# Recognizing helices and loops on a Henriciella N-acetyltransferase

The site considered here, on an N-acetyltransferase from Henriciella, posed a problem of mixed chemistry. Its helices carried nonpolar side chains alongside positively charged lysine and arginine, while its loops, rich in glycine and serine, presented mostly backbone. A partner had to displace water from this surface without leaving polar groups unsatisfied.

Target sequence: MAELPLTRNRTSPEREAAIREAVRRADQVPSSGASSRLATIEDAPALFELLDHPGVRDWIYSLPRPLTLEGVRAYIETCVSRRERGEVLLSLNFDEEGRVSGFSEVHIWPEWAAGEVAGAMRPDLQNKGQGGSGMAAMFTWMFETFDLDLISNTTALDNVRIQSLFRKTGCEYKGDIESRRPDGTTRASQVWEVTREVWFERLGRTA

Starting minibinder of 80 residues: SILEDNINFLRLVFEDDPELFELAKDMLRRSRTGNVFVFFSDDGDDEDGPSFVLIFDVSPEEQEEFDRQYRAIVEAKRRQ

Co-folded model of the target and the binder:
């Protein structure tokens, strides 16, 4: 889930407003293959079904425990409200049977021109190229669509493979934080950040 | 383009493994969208090699072929 970036360079009021409007205008998050759209309150049962899946439920530290349909409905309501403020997009991916196969939460901090994306996919679909967009497409879209300076990422302290991926792609380790679970307990997380300039340089493009 | 961006991304991911890069690039060019999704497998803690799961927008049969070839290259490098 989204955690505050450690680099916090304030944007101008004009740029902040433009970023918020870009978030409000966005009606889709990049996706490969399957249909996707932004979540509505009516999607709460279908999203609950994904989140309650054993292969998903146990691995998302930020989920409320116990997970309830009313809790998921409240989560969607919060995301819809934050979209109106220009801060969040919650996108759902659907399989051919109409069930939710994955979700993406794009969080934007317009005041710092920064963003983060989190999400999950149903385990039986993770190996079929459905229900999401890859890191390259997602970060590029976020930088370009929202005119961001920074994308922030968090990971567990012992996830050395994702840390290696971050390093290879130009993300810089910035420090550790405590990520809070809904029950008030915490886990330690690493923060990795990549700037627009470094991202496009590493991809061989001009920013 | 999405394809070009993903090729350059894969070049970074496999900077130390040019044979794996060429395999992934060829699969990406055969894909419908030119997009690739990268995961780490549960076996990714094994120090003997990178355990990336790459998912392409291709048929299940093509994905299985890629997975088989990928594992073969990783195993061959582990023996060196």
């Amino acid at each position: 889930m989204a955690e505050l970036p450690l680099t916090r360079n304030r944007t101008s009021p004009e740029r902040e407003a433009a970023i918020r409007e870009a978030v409000r205008r966005a009606d889709q998050v990049p996706s490969s293959g399957a249909s996707s759209r932004l979540a509505t309150i009516e999607d709460a049962p279908a999203l609950f079904e994904l989140l309650d899946h054993p292969g998903v439920r146990d691995w998302i530290y930020s989920l409320p425990r116990p997970l309830t349909l009313e809790g998921v409905r409240a989560y969607i309501e919060t995301c819809v409200s934050r979209r109106e403020r220009g801060e969040v997009l919650l996108s759902l991916n659907f399989d051919e049977e109409g069930r939710v196969s994955g979700f993406s939460e794009v969080h934007i901090w317009p005041e710092w021109a920064a963003g983060e994306v989190a999400g999950a996919m149903r385990p039986d679909l993770q190996n079929k190229g459905q229900g999401g967009s890859g890191m390259a497409a997602m970060f590029t879209w976020m930088f370009e669509t929202f005119d961001l300076d920074l994308i922030s990422n968090t990971t567990a302290l012992d996830n050395v493979r994702i840390q290696s991926l971050f390093r290879k792609t130009g993300c810089e380790y910035k420090g550790d934080i405590e990520s809070r679970r809904p029950d008030g307990t915490t886990r330690a997380s690493q923060v990795w950040e990549v700037t627009r300039e470094v991202w496009f340089e590493r991809l061989g493009r001009t920013a | 383009s999405i394809l070009e961006d993903n090729i350059n991304f894969l070049r970074l991911v496999f900077e130390d493994d040019p044979e794996l890069f060429e395999l992934a690039k060829d699969m990406l060019r055969r894909s419908r969208t030119g997009n690739v999704f990268v995961f780490f497998s549960d076996d990714g803690d094994d120090e003997d090699g990178p355990s990336f799961v790459l998912i392409f927008d291709v048929s299940p049969e093509e994905q299985e072929e890629f997975d088989r070839q990928y594992r073969a290259i990783v195993e061959a490098k582990r023996r060196q």

All structures and binding effects described here were computed, and none was measured. Each round applied one or more substitutions to the running best, initially the starting design, and was compared with it. Substitutions always refer to the binder, and target residues are identified as such.

## The binder's strands and their connecting loop

Round 1 introduced E47F, predicted to be a neutral change. The loop glutamate had only grazed target R161, and phenylalanine did the same, so neither charge nor ring found much use there. The substitution was set aside.

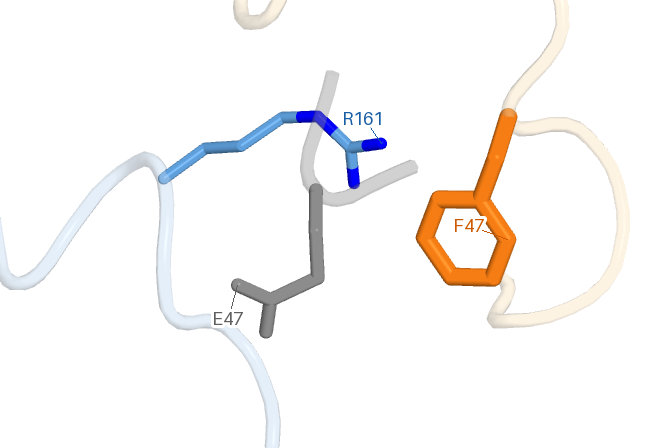
E47F beside target R161, with the old binder laid onto the new pose, the old side chain gray, the new one orange and the target residue blue. Each close-up shows one of several predicted models, with close polar atoms joined by dashes; the text counts only contacts that most of the models share.

With F39Q in round 2, predicted binding held steady against the running best. On the first strand, phenylalanine had rested against target M121 and Q126. Glutamine gave up the methionine but hydrogen-bonded to target Q126, apparently an even trade, and the starting design stayed in place.

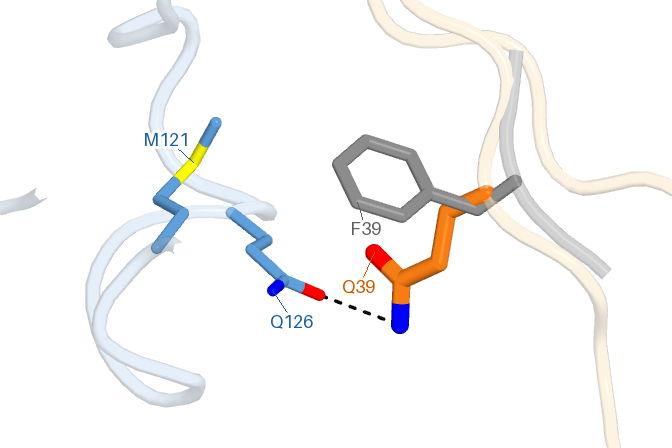
F39Q with target M121 and Q126.

In round 3, F37Q+S51P+F52Y rendered the design a more potent binder in the prediction. The ring at position 37 had covered target M121, S133 and G134, whereas glutamine lay against target G132. Binder P51, like the serine before it, only brushed target R161, and Y52 made similarly faint contacts. The backbone of binder V13 gained a hydrogen bond to target K168, which lost its salt bridges to binder E15 and D16. An amide may have suited the exposed loop backbone better than a ring, but credit could not be divided. All three substitutions were carried forward.

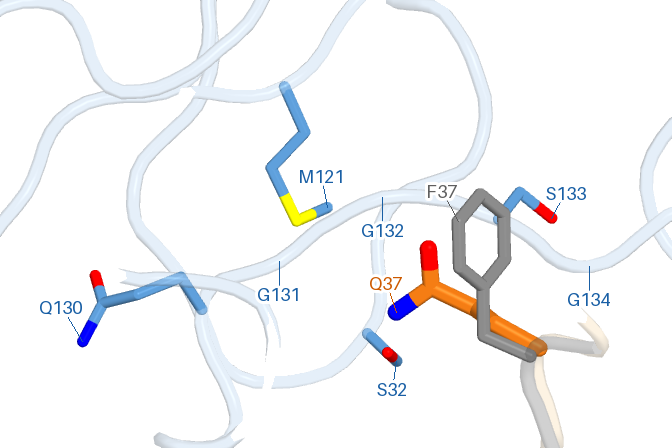
F37Q with target M121 and the loop from Q130 to G134.

## The first helix and the target's helical face

Round 4 tested D5A, which was expected to leave the binder holding the target far less tightly. Aspartate had leaned on target L203 and R205 and formed a salt bridge with the arginine. Alanine offered neither charge nor reach, and the variant could not be placed reliably on the target. The ion pair had plausibly helped to position the helix, and D5 was retained.

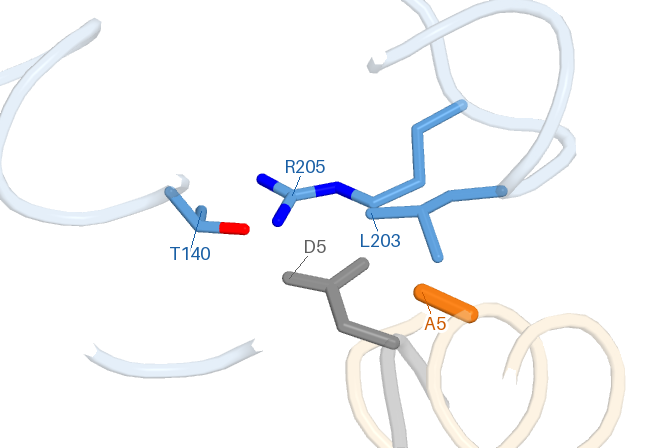
D5A with target T140, L203 and R205.

Once the binder acquired F9I+L12P+D48T in round 5, the modelled complex was far less stable. Binder F9 had nestled among target M135, A136, T169 and W199, and binder L12 had met target T169 and R202, while position 48 had no lasting partner. No dependable pose emerged. Losing the ring or putting proline in a helix, where it removes a backbone hydrogen bond, could each have done the damage. The set was discarded.

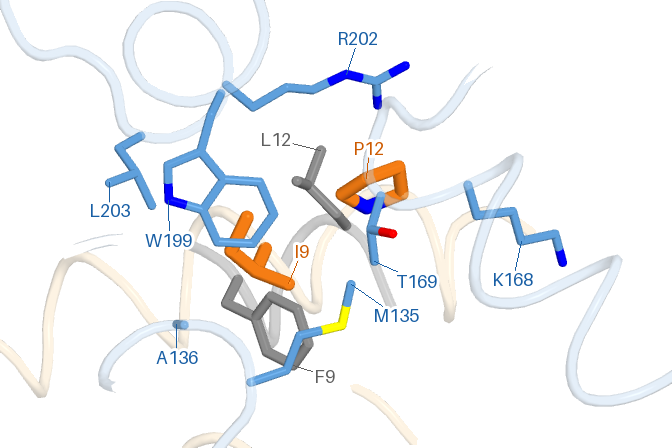
F9I+L12P with target M135, A136, T169, W199 and R202.

Round 6 brought N6I, predicted to give a far worse binder. Asparagine had only skimmed target A136 and A137, and isoleucine made no persistent contact. Elsewhere, binder N35 lost its packing against target S32, and the backbone of binder D46 gained a hydrogen bond to target R161. These modest changes did not explain so large a loss. N6 stayed.

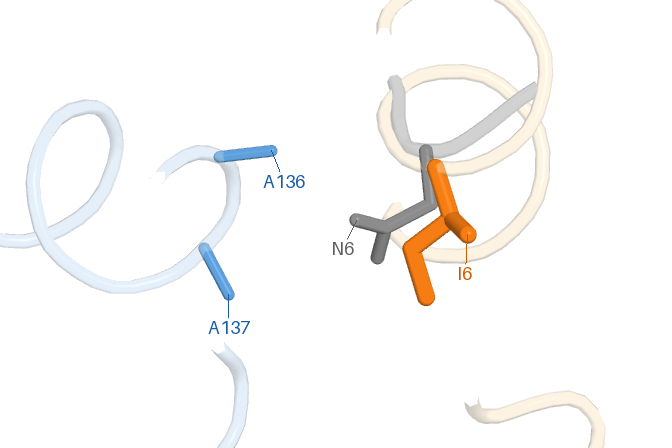
N6I with target A136 and A137.

With F9A in round 7, predicted binding deteriorated sharply against the running best. A methyl group replaced the ring that had touched target M135, A136, T169 and W199, and the binder's placement became uncertain. This lone substitution, which was rejected, suggested that burying the ring in that largely nonpolar pocket anchored the helix.

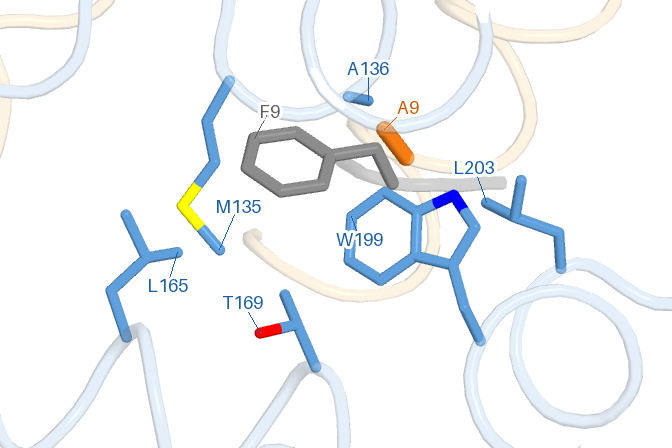
F9A with target M135, A136, T169 and W199.

In round 8, F9H+V53L rendered the modelled binder far less potent, with no trustworthy pose. Histidine kept a ring at position 9, but a smaller, polar one that is costlier to bury. Binder V53, on the second strand, had scarcely reached target N127. Position 9 was therefore the likelier cause, though it was not isolated, and neither substitution was kept.

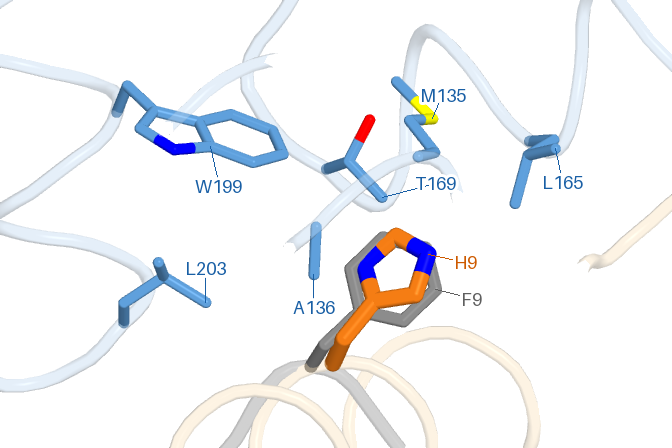
F9H with target M135, A136, L165, T169 and W199.

Round 9 combined D5E+F9Y+N35Y, expected to leave the binder attached far less tightly. Glutamate lengthened the side chain paired with target R205, tyrosine added a hydroxyl to the ring in the pocket, and another tyrosine replaced the amide hydrogen-bonded to target S32. Without a reliable structure, any of these could have been responsible, and all were dropped.

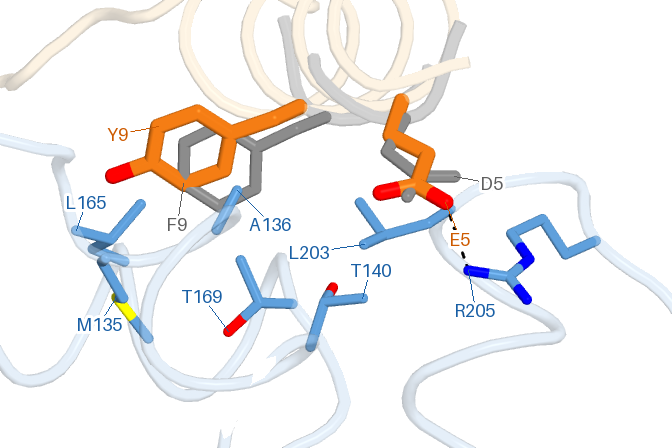
D5E+F9Y with target M135, A136, T169, L203 and R205.

## The strands and their flanking loops

When the binder acquired N35I in round 10, the predicted complex became more stable. The loop asparagine had touched target S32 and hydrogen-bonded to it. Isoleucine surrendered the bond, kept the contact and also reached target A137. The added nonpolar packing seemingly outweighed a hydrogen bond that water could replace, and N35I joined the running best.

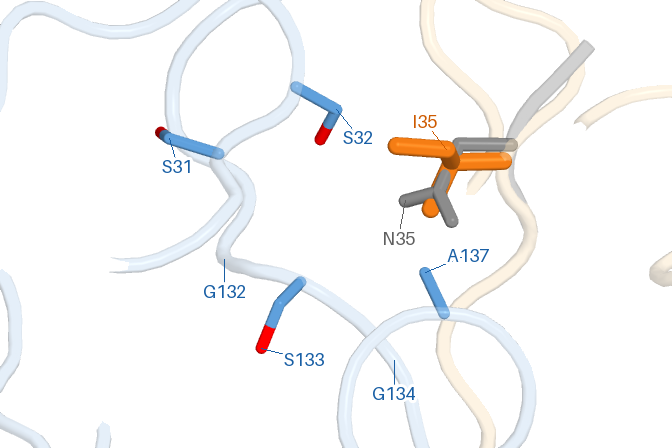
N35I with target S32, S133, G134 and A137.

Round 11 introduced P51G+V58L+S59P, computed to give a far worse binder. Position 51 still only grazed target R161, and positions 58 and 59 had no steady partners before or after, although the backbone of binder G49 gained a hydrogen bond to that arginine. The contacts did not account for the loss. Removing one proline and adding another may have altered the loops' preferred shapes. The set was rejected.

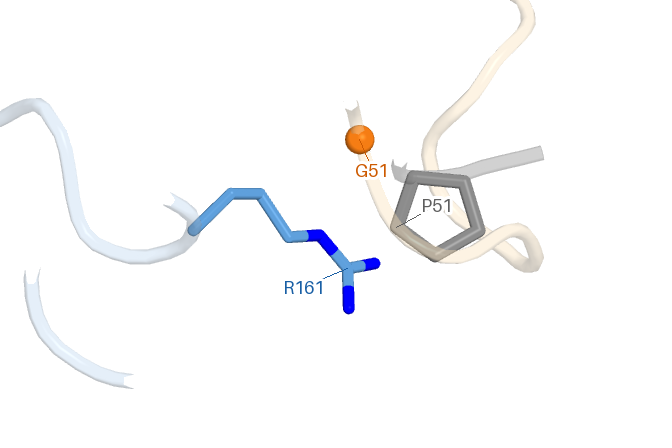
P51G with target R161.

With Q37W+F40P+D57N in round 12, predicted binding fell below that of the running best. In a shifted pose, tryptophan spread over target P30, S31, S32, G134 and A137, where glutamine had met target G132 and S133. Binder F40 had spanned target R161, I162 and L165, but proline kept only the isoleucine. Position 57 lost its hydrogen bond to the backbone of target G33. The broad indole contact apparently failed to offset these losses, and nothing was retained.

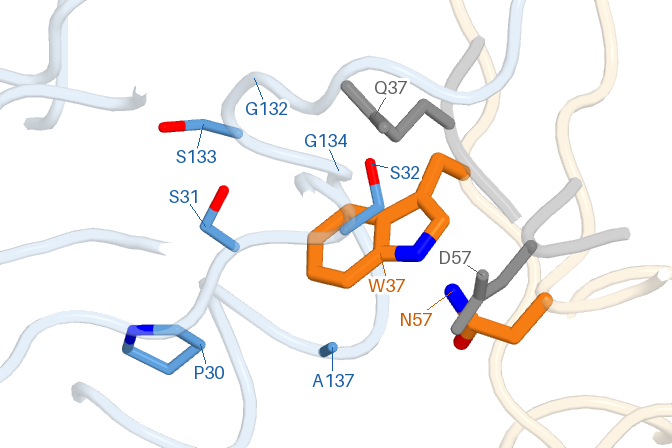
Q37W+D57N with target P30, S31, S32, G134 and A137.

In round 13, G44D+Y52H made the design a more potent binder by computation. Glycine had hardly touched target R161, whereas aspartate formed a salt bridge with it. Histidine gave up the faint contacts of tyrosine at position 52. The pose shifted, bringing binder E15, L54 and F56 against target K168, G129 and S32, respectively, and parting binder F39 from target M121. The new ion pair offered the simplest explanation, although G44D was not tested alone. Both substitutions were carried forward.

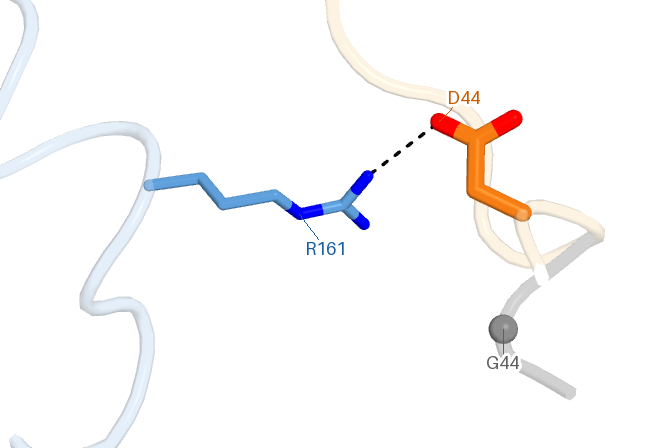
G44D with target R161, the old binder laid onto the new pose.

Round 14 paired P18E+Q37F, predicted to leave the target held far less tightly. Position 18, in the second helix, had no steady target contact in either form. Glutamine at 37 had met target G134, and phenylalanine added target S32 and S133. However, the pose moved, separating binder F9 from target W199 and binder V13 and V38 from target L165. A bulky ring at 37 may have disturbed the helical contacts, in keeping with the outcomes of rounds 3 and 12, but an effect of P18E on the fold remained possible. Both were dropped.

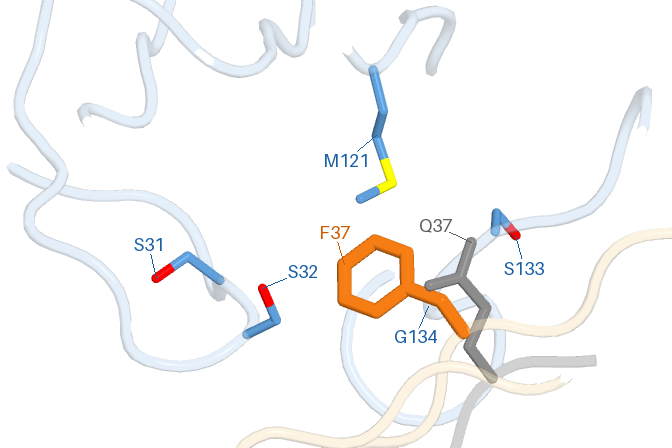
Q37F with target S32, M121, S133 and G134.

## Along the first helix

Once the binder acquired D5I+V13L+E15D in round 15, the modelled complex was less stable. Isoleucine packed against target A136, T140, F200 and L203 but forfeited the salt bridge to target R205. Binder V13 had touched target L165 and made a backbone hydrogen bond to target K168, while leucine merely brushed both. The shorter acid at 15 also drew back from that lysine, and in the shifted pose binder F9 lost target W199. Extra nonpolar contact seemingly could not repay the combined losses, and the running best stood.

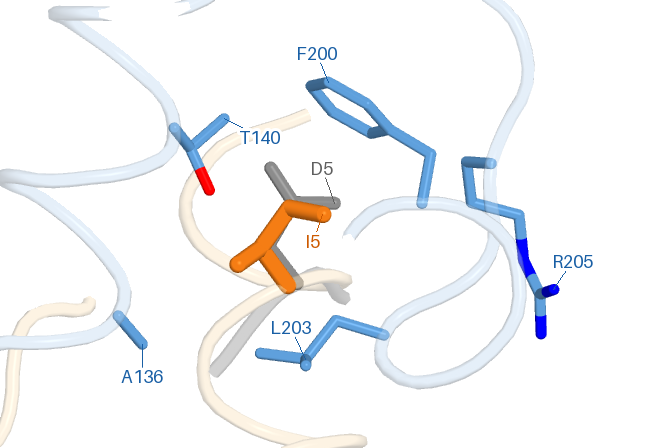
D5I with target A136, T140, F200, L203 and R205.

## The target's glycine-rich loop

Round 16 brought E47D+L54E+F56Y, predicted to give a worse binder. Binder L54 had rested on target G129, and glutamate instead hydrogen-bonded to the backbone of target N127, K128 and G129. The ring at 56 kept target S32, G131 and G132 while exchanging target S133 for Q130. Position 47 went from a glancing touch to a backbone hydrogen bond with target R161. The added bonds did not explain the decline, though stripping water from a carboxylate may have cost more than they returned. The set was not kept.

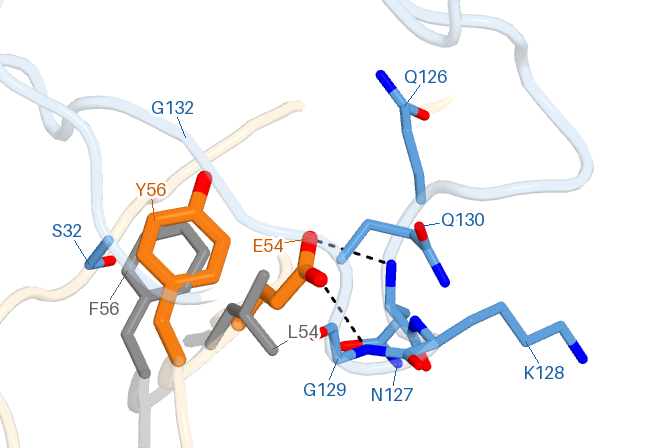
L54E+F56Y with target S32, N127, K128, G129, Q130 and G132.

## The patch around target I162

With F40W+G49Y in round 17, predicted binding stayed about level with the running best. Tryptophan covered target R161, I162 and L165 just as phenylalanine had, suggesting room for a larger ring. At position 49, a slight touch on target R161 gave way to no steady contact. Neither substitution was adopted.

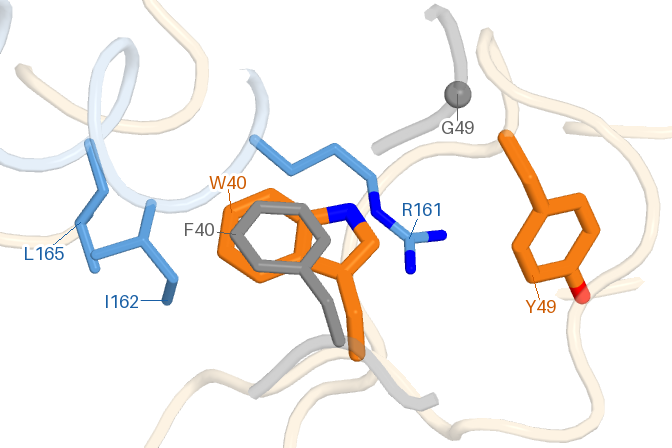
F40W+G49Y with target R161, I162 and L165.

In round 18, F40P rendered the binder less potent in the prediction. Proline retained target R161 and I162 but lost target L165, and the pose shifted, breaking the salt bridge from binder D44. Together with rounds 12 and 17, this suggested that position 40 needed a side chain broad enough to span the patch, although proline's rigid backbone may also have mattered. F40 was retained.

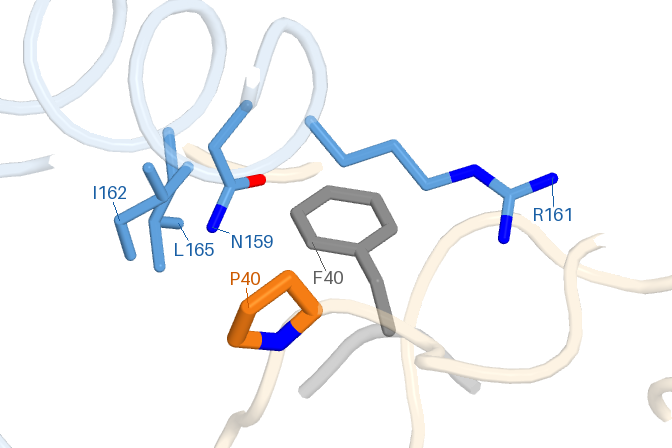
F40P with target N159, R161, I162 and L165.

## The interface as a whole

The best design overall carried N35I+F37Q+G44D+S51P+F52H, accumulated in rounds 3, 10 and 13. It was predicted to bind far better than the start, and its interface was modelled with confidence.

Final sequence: SILEDNINFLRLVFEDDPELFELAKDMLRRSRTGIVQVFFSDDDDDEDGPPHVLIFDVSPEEQEEFDRQYRAIVEAKRRQ

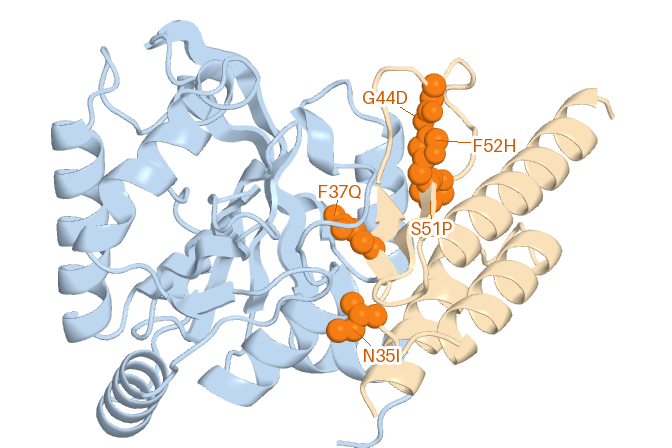
The whole final complex, with the target pale blue, the binder pale orange and side chains that differ from the start as orange spheres.

The predictions favored aromatic anchors on the target's helices, flanked by acids paired with its arginines. Binder position 9 called for phenylalanine among target M135, A136, T169 and W199. Position 40 called for a broad ring, phenylalanine or tryptophan, across target R161, I162 and L165. Aspartate was preferred at position 5, opposite target R205, and on less direct evidence at 44, opposite target R161. Binder N8, L12 and V13 supported the first helix through contacts with target L203, R202 and L165, respectively.

Toward the target's loops, the favored design offered isoleucine at 35, glutamine at 37, leucine at 54 and phenylalanine at 56. The predictions argued directly against alanine at 5 or 9, isoleucine at 6 and proline at 40. Combined substitutions also cast doubt on polar rings at 9, proline in the first helix, glycine at 51, bulky aromatics at 37 and a carboxylate at 54. Additional contacts alone did not ensure better predicted binding, least of all when the anchors or their neighboring salt bridges were disturbed.